Designing a minibinder against a DinB-like domain-containing protein from Bacteroidota

Target sequence: METTFQIWDTSRRIYLNFLDTYSLEQLNKVPEGFSNNLIWNIAHVIVSQQKLVYTLSGLPVNISQQMIEKYQNGTKPQEFVSNEEVLEIKKMLFSTLEKTMLDFNAGIFNTFNPYQTKTGFHIANLQNAFEFNNYHEGIHLGIMMQIKKFV

Starting binder sequence: DDDFFDFDFENLGEGEWKGILEFLYDFDESFREFARENGITLEDIMDNMDADELKEFFIAFMRDFARRNQ

Folding the sequences together gives this model.
């Protein structure tokens, strides 16, 4: 678990750096040949982590329903994301990491509902959920590394 | 739909697929081995495959990875 959490912390710091590096217009741009943008990918990994760790543990997520509806799997950018919303997403990158670590150390994750992805991952327990989250955040980092070339 | 964590294959463009596969090529030794076994180079991924080919290669890798790790 120690290495898994270190990788996740590093992933979130890389994600935060995107928000600090690119302008509001760049974060919102959907380049030619793409279906989404930088800000969507960043918000999407926040939503996904909350579902992987909290929803699969039978616990309420720590993000709003509006956040879920805008950025969950199967969505794409519809409207320009304001600077105010970008700042809220920036806060959530860090706050969800901190909240998750506090809750993990407090021992509140007592039950887990296994999940089988269509791509063949079996998420059998909380450890698997953290491991899959790192993989998932890596995949979306790969997407962002291509998007950034064209913004 | 109740699919929490599958990749939305129908909503990803060529750019996203290149990003995914370049990342895997750079950071996932299992993916590099799979690409080598199939005769697919990084140049192929970045320059010589269309969106459908990239997607199909990703799906093939995921299924192979899952199968070997069960």
């Amino acid at each position: 678990m120690e290495t898994t959490f270190q990788i996740w912390d590093t992933s979130r710091r890389i994600y935060l750096n995107f928000l600090d590096t690119y302008s509001l217009e760049q974060l919102n741009k959907v380049p030619e040949g793409f279906s989404n943008n930088l800000i969507w990918n960043i918000a999407h990994v926040i939503v996904s982590q909350q579902k992987l760790v909290y929803t699969l543990s039978g616990l309420p997520v720590n993000i709003s329903q509006q956040m879920i509806e805008k950025y969950q799997n199967g969505t794409k950018p519809q409207e320009f994301v304001s600077n105010e919303e970008v700042l809220e997403i920036k806060k959530m990158l860090f706050s969800t990491l901190e909240k998750t670590m506090l809750d993990f150390n407090a021992g509140i994750f007592n039950t887990f509902n296994p999940y089988q992805t269509k791509t063949g991952f079996h998420i059998a327990n909380l450890q698997n959920a953290f491991e899959f989250n790192n993989y998932h955040e890596g995949i979306h980092l790969g997407i962002m590394m291509q998007i950034k070339k064209f913004v | 739909d109740d699919d929490f964590f599958d990749f939305d294959f129908e909503n990803l463009g060529e750019g996203e697929w290149k990003g995914i596969l370049e990342f895997l090529y750079d950071f996932d030794e299992s993916f590099r081995e799979f690409a080598r076994e199939n005769g697919i180079t990084l140049e192929d991924i970045m320059d010589n495959m269309d969106a459908d080919e990239l997607k199909e290669f990703f799906i093939a890798f995921m299924r192979d990875f899952a199968r070997r790790n069960q």

All structures and binding outcomes described here are computer predictions, and none has been measured.

1. D8Q/F9P is predicted to weaken binding relative to the starting design, our first reference. In the binder's N-terminal loop, Asp8 only grazes target Asn73 and Gly74, while Phe9 rests against target Thr119. The variant has no reliable bound structure. Proline removes an aromatic ring and restricts the backbone, which could disturb the loop, but the two swaps cannot be separated.

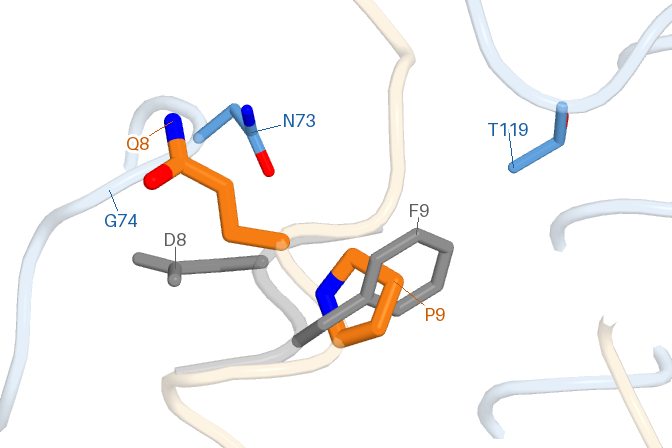
D8Q/F9P near target Asn73, Gly74 and Thr119, with old side chains in gray, new ones in orange and target residues in blue. The close-ups each come from a single predicted structure, whose polar contacts are dashed; a bond that most other predictions lack is treated as absent in the text.

2. With D6W/G19N/M62H, predicted binding is much weaker, and the model cannot place the binder with confidence. In the reference, loop residue Asp6 hydrogen-bonds to the backbone of target Lys118 and Thr119, a job tryptophan is poorly shaped to take over. Met62, in binder helix 4, lies against target Thr119, Phe121 and Tyr135, where histidine would be more polar and less adaptable. Asn19 also adds bulk where binder helix 1 skims target Gly142. Any of these could contribute.

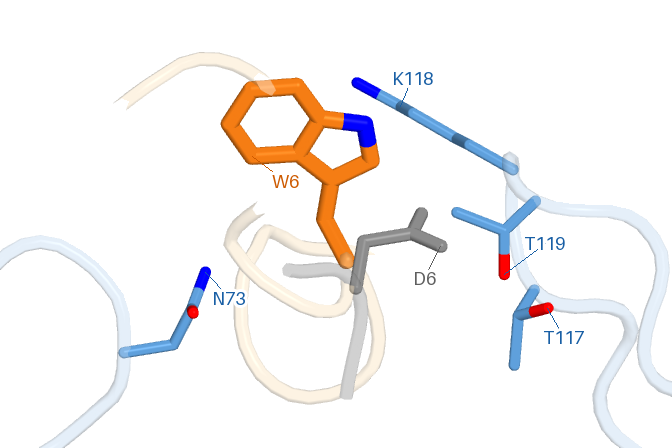
D6W beside target Asn73, Thr117, Lys118 and Thr119.

3. F7Y/E16F/L24Q is predicted to weaken binding severely, leaving no dependable pose. Binder Phe7 and Leu24 both contact target Ile139, with His136 and Tyr135 as their respective neighbors on the target, so two swaps put polar groups into a largely hydrophobic patch. The third does the reverse: phenylalanine cannot make the side-chain hydrogen bonds that binder Glu16 forms with target Ser35 and Asn36. Mismatched polarity is a plausible cause at either site.

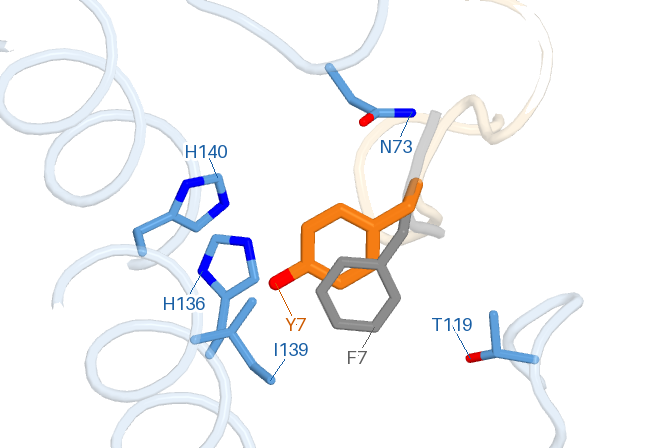
F7Y among target Thr119, His136, Ile139 and His140.

4. D8P/F23H brings another large predicted weakening, with no convincing complex. Phe23, on binder helix 1, lies over target Gly138 and Gly142, whose lack of side chains leaves room for a broad ring against the helix. The smaller, more polar histidine may cover that surface poorly, though proline at binder position 8 could equally distort the loop.

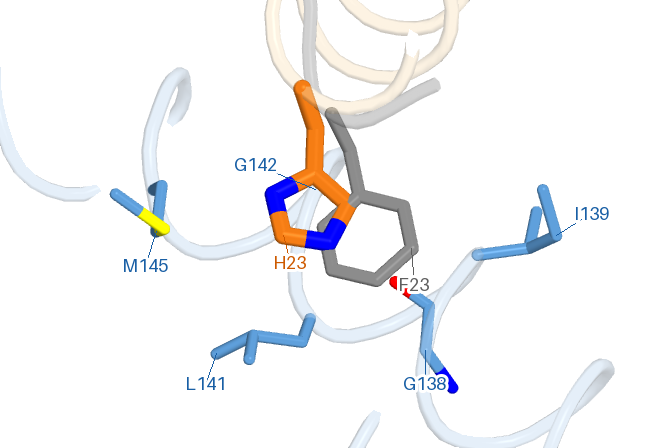
F23H near target Gly138, Ile139 and Gly142.

5. The helix 1 swaps E16D/G19R/E22N are predicted to weaken binding sharply, and the variant's placement is uncertain. Aspartate at binder position 16 keeps the charge but has less reach toward target Ser35 and Asn36. Arg19 introduces a long side chain close to target Gly142, Ile143 and Gln146. Replacing binder Glu22 gives up a salt bridge to target Lys149 and may cost a hydrogen bond to Gln146. Crowding and lost polar contacts are both possible explanations.

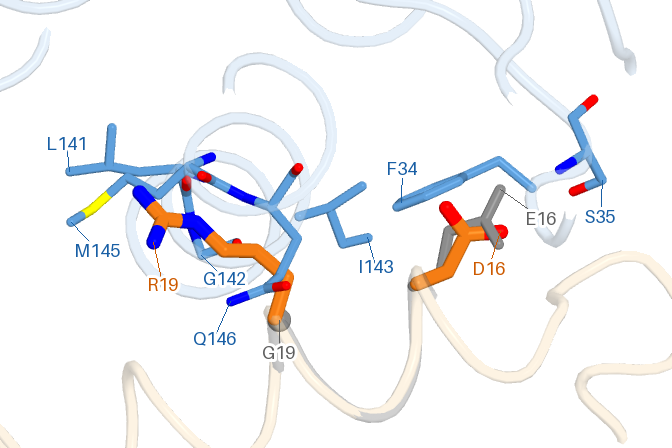
E16D and G19R, with the variant laid onto the earlier design's pose, near target Phe34, Ser35, Gly142, Ile143 and Gln146.

6. F5M/I20A is predicted to strengthen binding and becomes the reference. Binder Met5 keeps the old phenylalanine's contacts with target Lys51, Leu52, Leu56 and Tyr115, but loses Phe132. Binder Ala20 only brushes target Ile139 and Ile143, which isoleucine packed against. Elsewhere the binder gains contacts: its Asp2 backbone hydrogen-bonds to Tyr115, Asp8 meets Asn73, and Leu12 reaches Ile143. Smaller side chains may let it settle more comfortably. The improvement comes despite the loss of binder Glu22's salt bridge, which suggests that this pairing is dispensable.

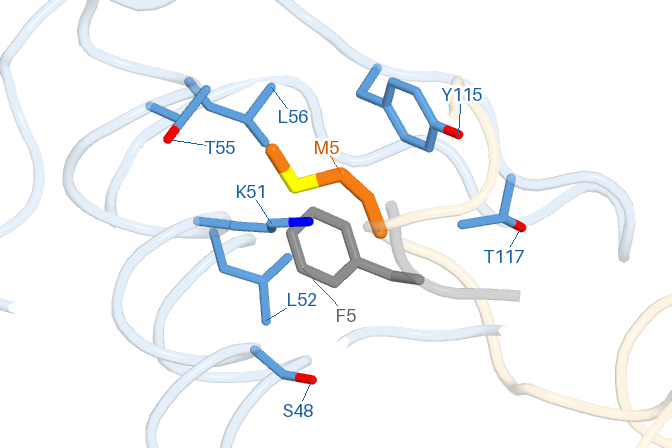
F5M among target Lys51, Leu52, Leu56 and Tyr115.

7. F4L leaves predicted binding about the same. In the binder's loop, Phe4 touches target Lys51 and Thr55, whereas leucine keeps only Lys51. An aromatic ring seems unnecessary here, but the reference retains Phe4 for now.

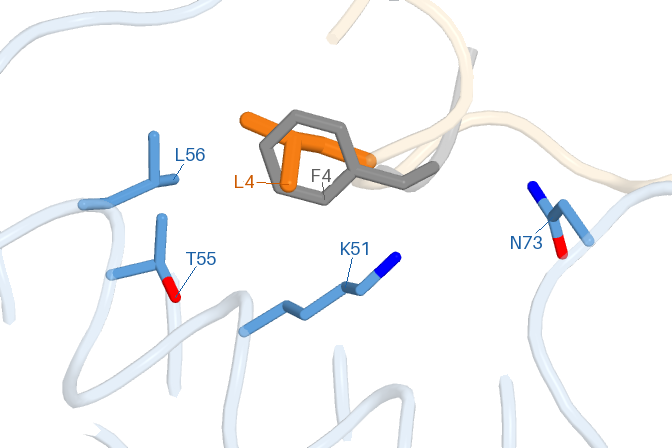
F4L beside target Lys51, Thr55 and Leu56.

8. Q70S makes no appreciable difference to predicted binding and is not kept. Neither glutamine nor serine at the binder's C-terminus holds a steady contact with the target, so there is little to gain or lose.

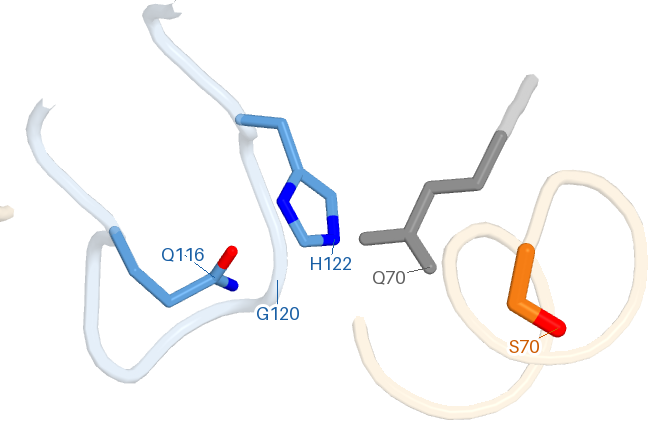
Q70S, shown with target Gln116, Gly120 and His122.

9. For D3L/F58V/R63N, the prediction is weaker binding. Binder Asp3 had a salt bridge to target Lys118 and a backbone hydrogen bond to Asn73; Leu3 instead lies against target Thr55, its backbone bonded to Lys51. In binder helix 4, Val58 no longer reaches target Ile139, and Asn63 loses arginine's contact with target Thr119 and its hydrogen bond to the Lys118 backbone. The loop finds new partners, but apparently not enough to offset these losses.

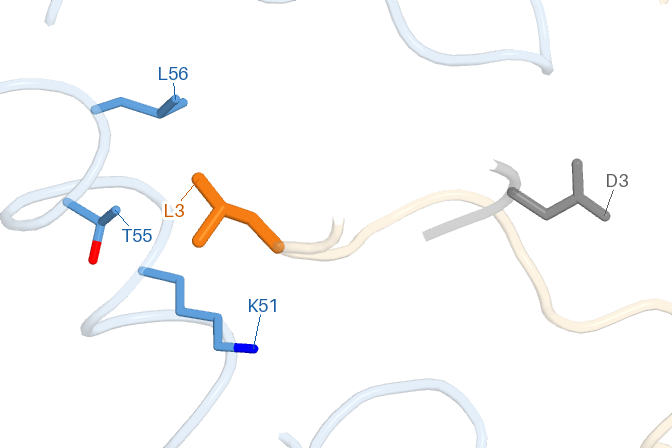
D3L, with the old binder laid onto the new pose, near target Lys51, Thr55 and Leu56.

10. F23W is predicted to strengthen binding and is carried forward. Like phenylalanine, binder Trp23 covers target Gly138 and Gly142, but it also reaches Tyr135 and Ile139 and hydrogen-bonds to the Gly138 backbone. As the only swap, it earns the credit. The indole probably suits this site because it combines a wide, flat face with an NH donor for the target's carbonyl. Histidine, tried in trial 4, can also donate a hydrogen bond but offers much less surface.

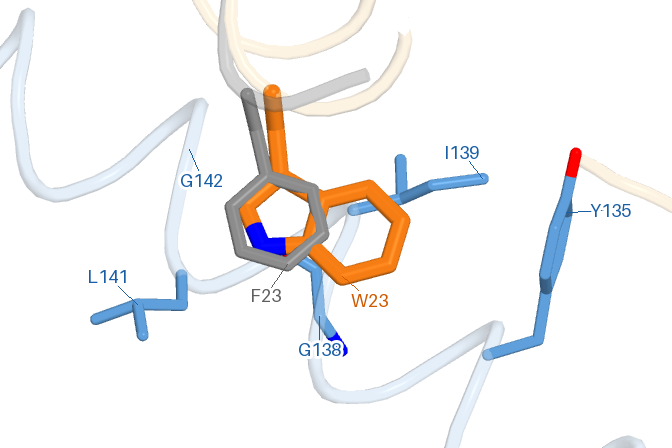
F23W against target Tyr135, Gly138, Ile139 and Gly142.

11. Predicted binding strengthens again with F4M/M5V/E22H, the new reference. Binder Met4 adds target Thr55 and Leu56 to the Lys51 and Tyr115 contacts of phenylalanine. Binder Val5 keeps target Lys51, Leu52 and Tyr115 and also picks up Leu56. A flexible side chain next to a compact one may fit this hydrophobic patch better, though neither swap is isolated. Binder His22 has no steady target partner, so the design improves even without glutamate's hydrogen bond to target Gln146.

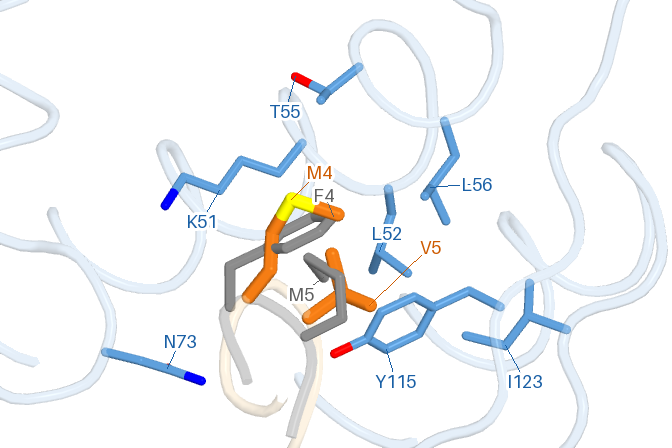
M5V and F4M among target Lys51, Leu52, Thr55, Leu56 and Tyr115.

12. L12M/E16N/F65K is predicted to strengthen binding, and all three swaps pass into the reference. Binder Asn16 remains against target Phe34 and Ile143 and hydrogen-bonds to Ser35 and Asn36. Its neutral amide can both donate and accept, which may suit this polar loop. In binder helix 4, Lys65 packs against target Phe121 and Tyr135, where Phe65 had no lasting contact; lysine can lay its carbon chain along aromatic rings while keeping its charge solvated. Binder Met12 touches target Ile143 more lightly than leucine did, so positions 16 and 65 are likelier sources of the gain.

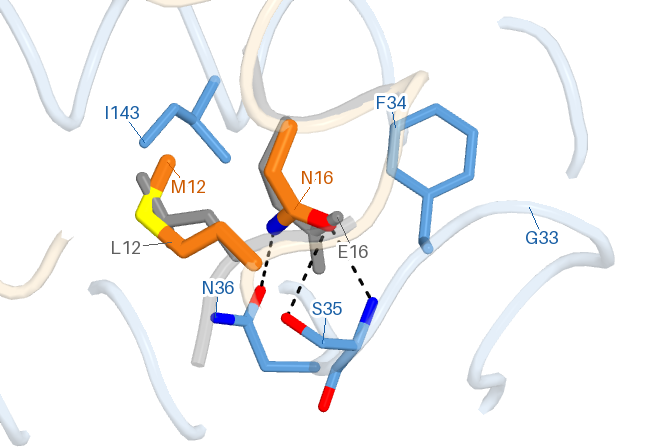
E16N and L12M near target Phe34, Ser35, Asn36 and Ile143.

13. With N11Q/A51E, predicted binding is essentially unchanged, and the reference stands. Binder Asn11 only grazes target Ser35, whereas Gln11 makes a backbone hydrogen bond to it and touches target Gly74. Position 51, in binder helix 4, has no steady target contact in either form. The added contacts bring no evident benefit.

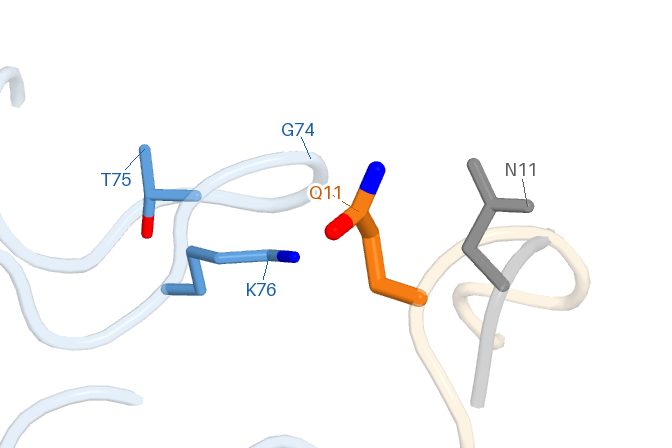
N11Q near target Gly74, Thr75 and Lys76.

14. D8N/M12F/A66R is predicted to weaken binding greatly, and no trustworthy pose emerges. Binder Asp8 packs on target Asn73 and hydrogen-bonds to the Gly74 backbone, an interaction a neutral amide might make less well. Phe12 puts a rigid ring where the binder's loop passes target Ser35 and Ile143. Binder Ala66 sits against target Gly120, possibly leaving too little room for arginine. All three replacements of Asp8 have now fared poorly, though always alongside other swaps.

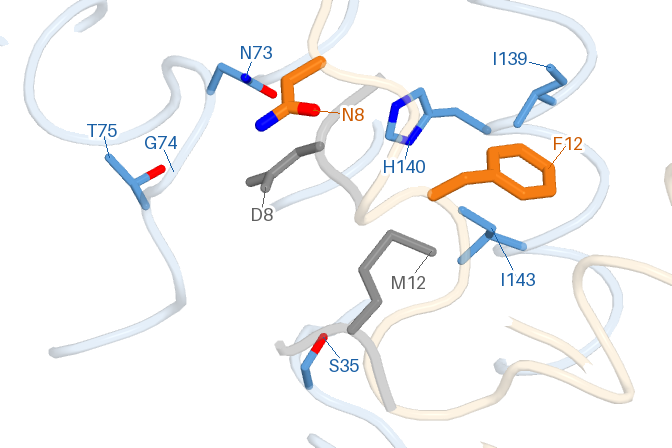
D8N and M12F, with the variant laid onto the earlier design's pose, near target Ser35, Asn73, Gly74 and Ile143.

15. R63K has little effect on predicted binding and is not adopted. By now binder Arg63 makes only a glancing contact with target Thr119, and lysine packs there somewhat more closely. Either long, basic side chain seems acceptable.

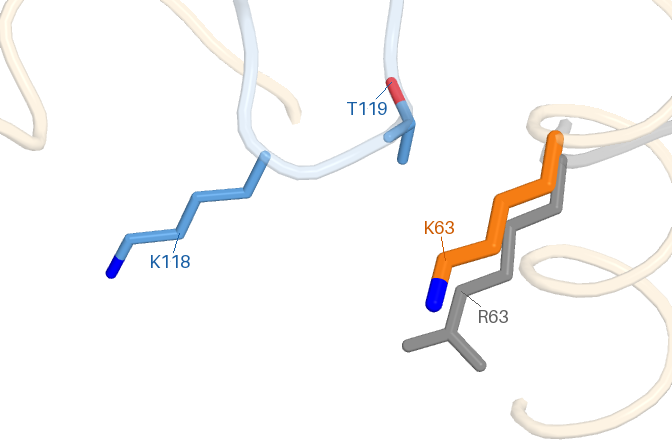
R63K beside target Lys118 and Thr119.

16. Predicted binding holds level with D2G, so the reference keeps its aspartate. Binder Asp2 has no steady target contact at this stage, and glycine only brushes target Gln72 and Asn73. This side chain appears to contribute little.

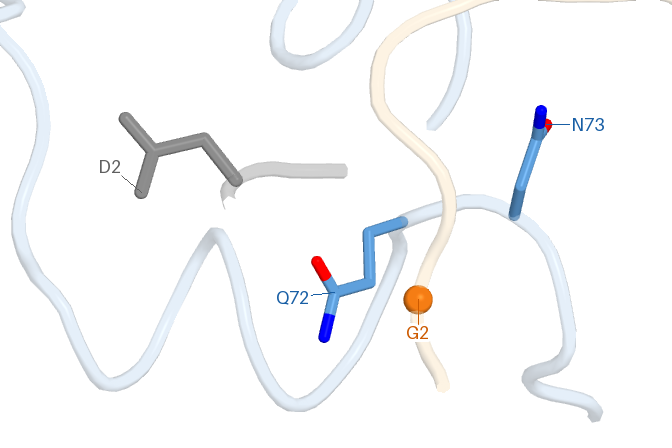
D2G, with the old binder laid onto the new pose, near target Gln72 and Asn73.

17. E14K is predicted neither to strengthen nor to weaken binding appreciably, and is set aside. At the start of binder helix 1, both residues make the same backbone-to-backbone hydrogen bond with target Gly33. That contact needs no particular side chain, which probably explains why charge reversal is tolerated.

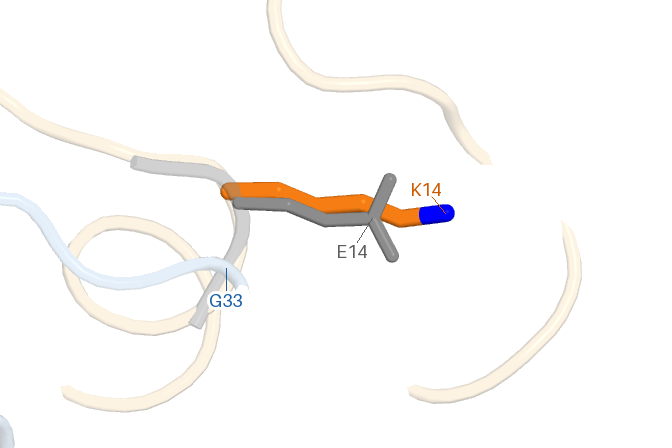
E14K beside target Gly33.

18. M4F/N16D/K65Y is predicted to weaken binding substantially. Binder Phe4 actually makes more contacts than methionine, adding target Lys51 and Thr55 and a backbone hydrogen bond to Tyr115. Binder Asp16, however, keeps its bond to the target Ser35 backbone but loses asparagine's other hydrogen bonds to Ser35 and Asn36. Binder Tyr65 leaves target Phe121 and Tyr135, and nearby Met62 also loses Tyr135. The losses around positions 16 and 65 are the likelier cause, echoing trial 12, although neither is tested alone.

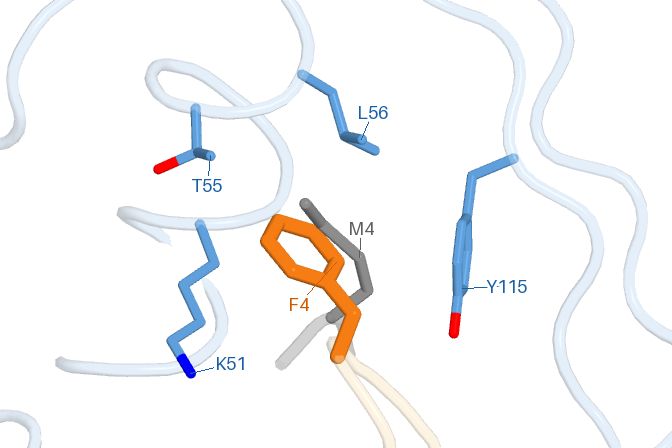
M4F among target Lys51, Thr55, Leu56 and Tyr115.

The best design is the one from trial 12, carrying F4M/F5V/L12M/E16N/I20A/E22H/F23W/F65K. It is predicted to bind far more strongly than the starting design, with a confidently modelled interface.

Final binder sequence: DDDMVDFDFENMGEGNWKGALHWLYDFDESFREFARENGITLEDIMDNMDADELKEFFIAFMRDKARRNQ

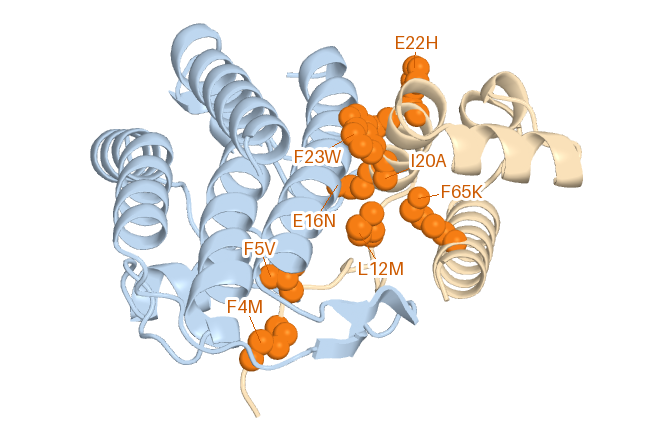
The whole final complex, with the target in pale blue, the binder in pale orange and side chains that differ from the start as orange spheres.

The predictions favor a binder that covers the target helix running from Phe132 to Ile143 with hydrophobic side chains. The clearest preference is tryptophan at binder position 23, lying over target Gly138 and Gly142 and donating a backbone hydrogen bond. Binder Phe7 and Leu24 cover target Tyr135 and Ile139, with a small Ala20 against Ile143. In the binder's loop, Met4 and Val5 supply aliphatic packing around target Leu52, Leu56 and Tyr115. On binder helix 4, the long, flexible Met62 and Lys65 lie against target Phe121 and Tyr135, and a small Ala66 faces Gly120.

At the target's loops, the predictions favor short polar side chains on the binder: Asp6 at the Lys118 backbone, Asp8 at the Gly74 backbone, and Asn16 at Ser35 and Asn36. Binder positions 2, 11, 14, 51 and 70 tolerate the swaps tried, as does 63 with lysine. The predictions argue against proline at binder positions 8 and 9, added polarity at 7, 23, 24 and 62, extra bulk at 6, 12, 19 and 66, aspartate or phenylalanine at 16, and aromatic rings at 65. These cautions come from combined swaps, so each is less certain than the preference for Trp23.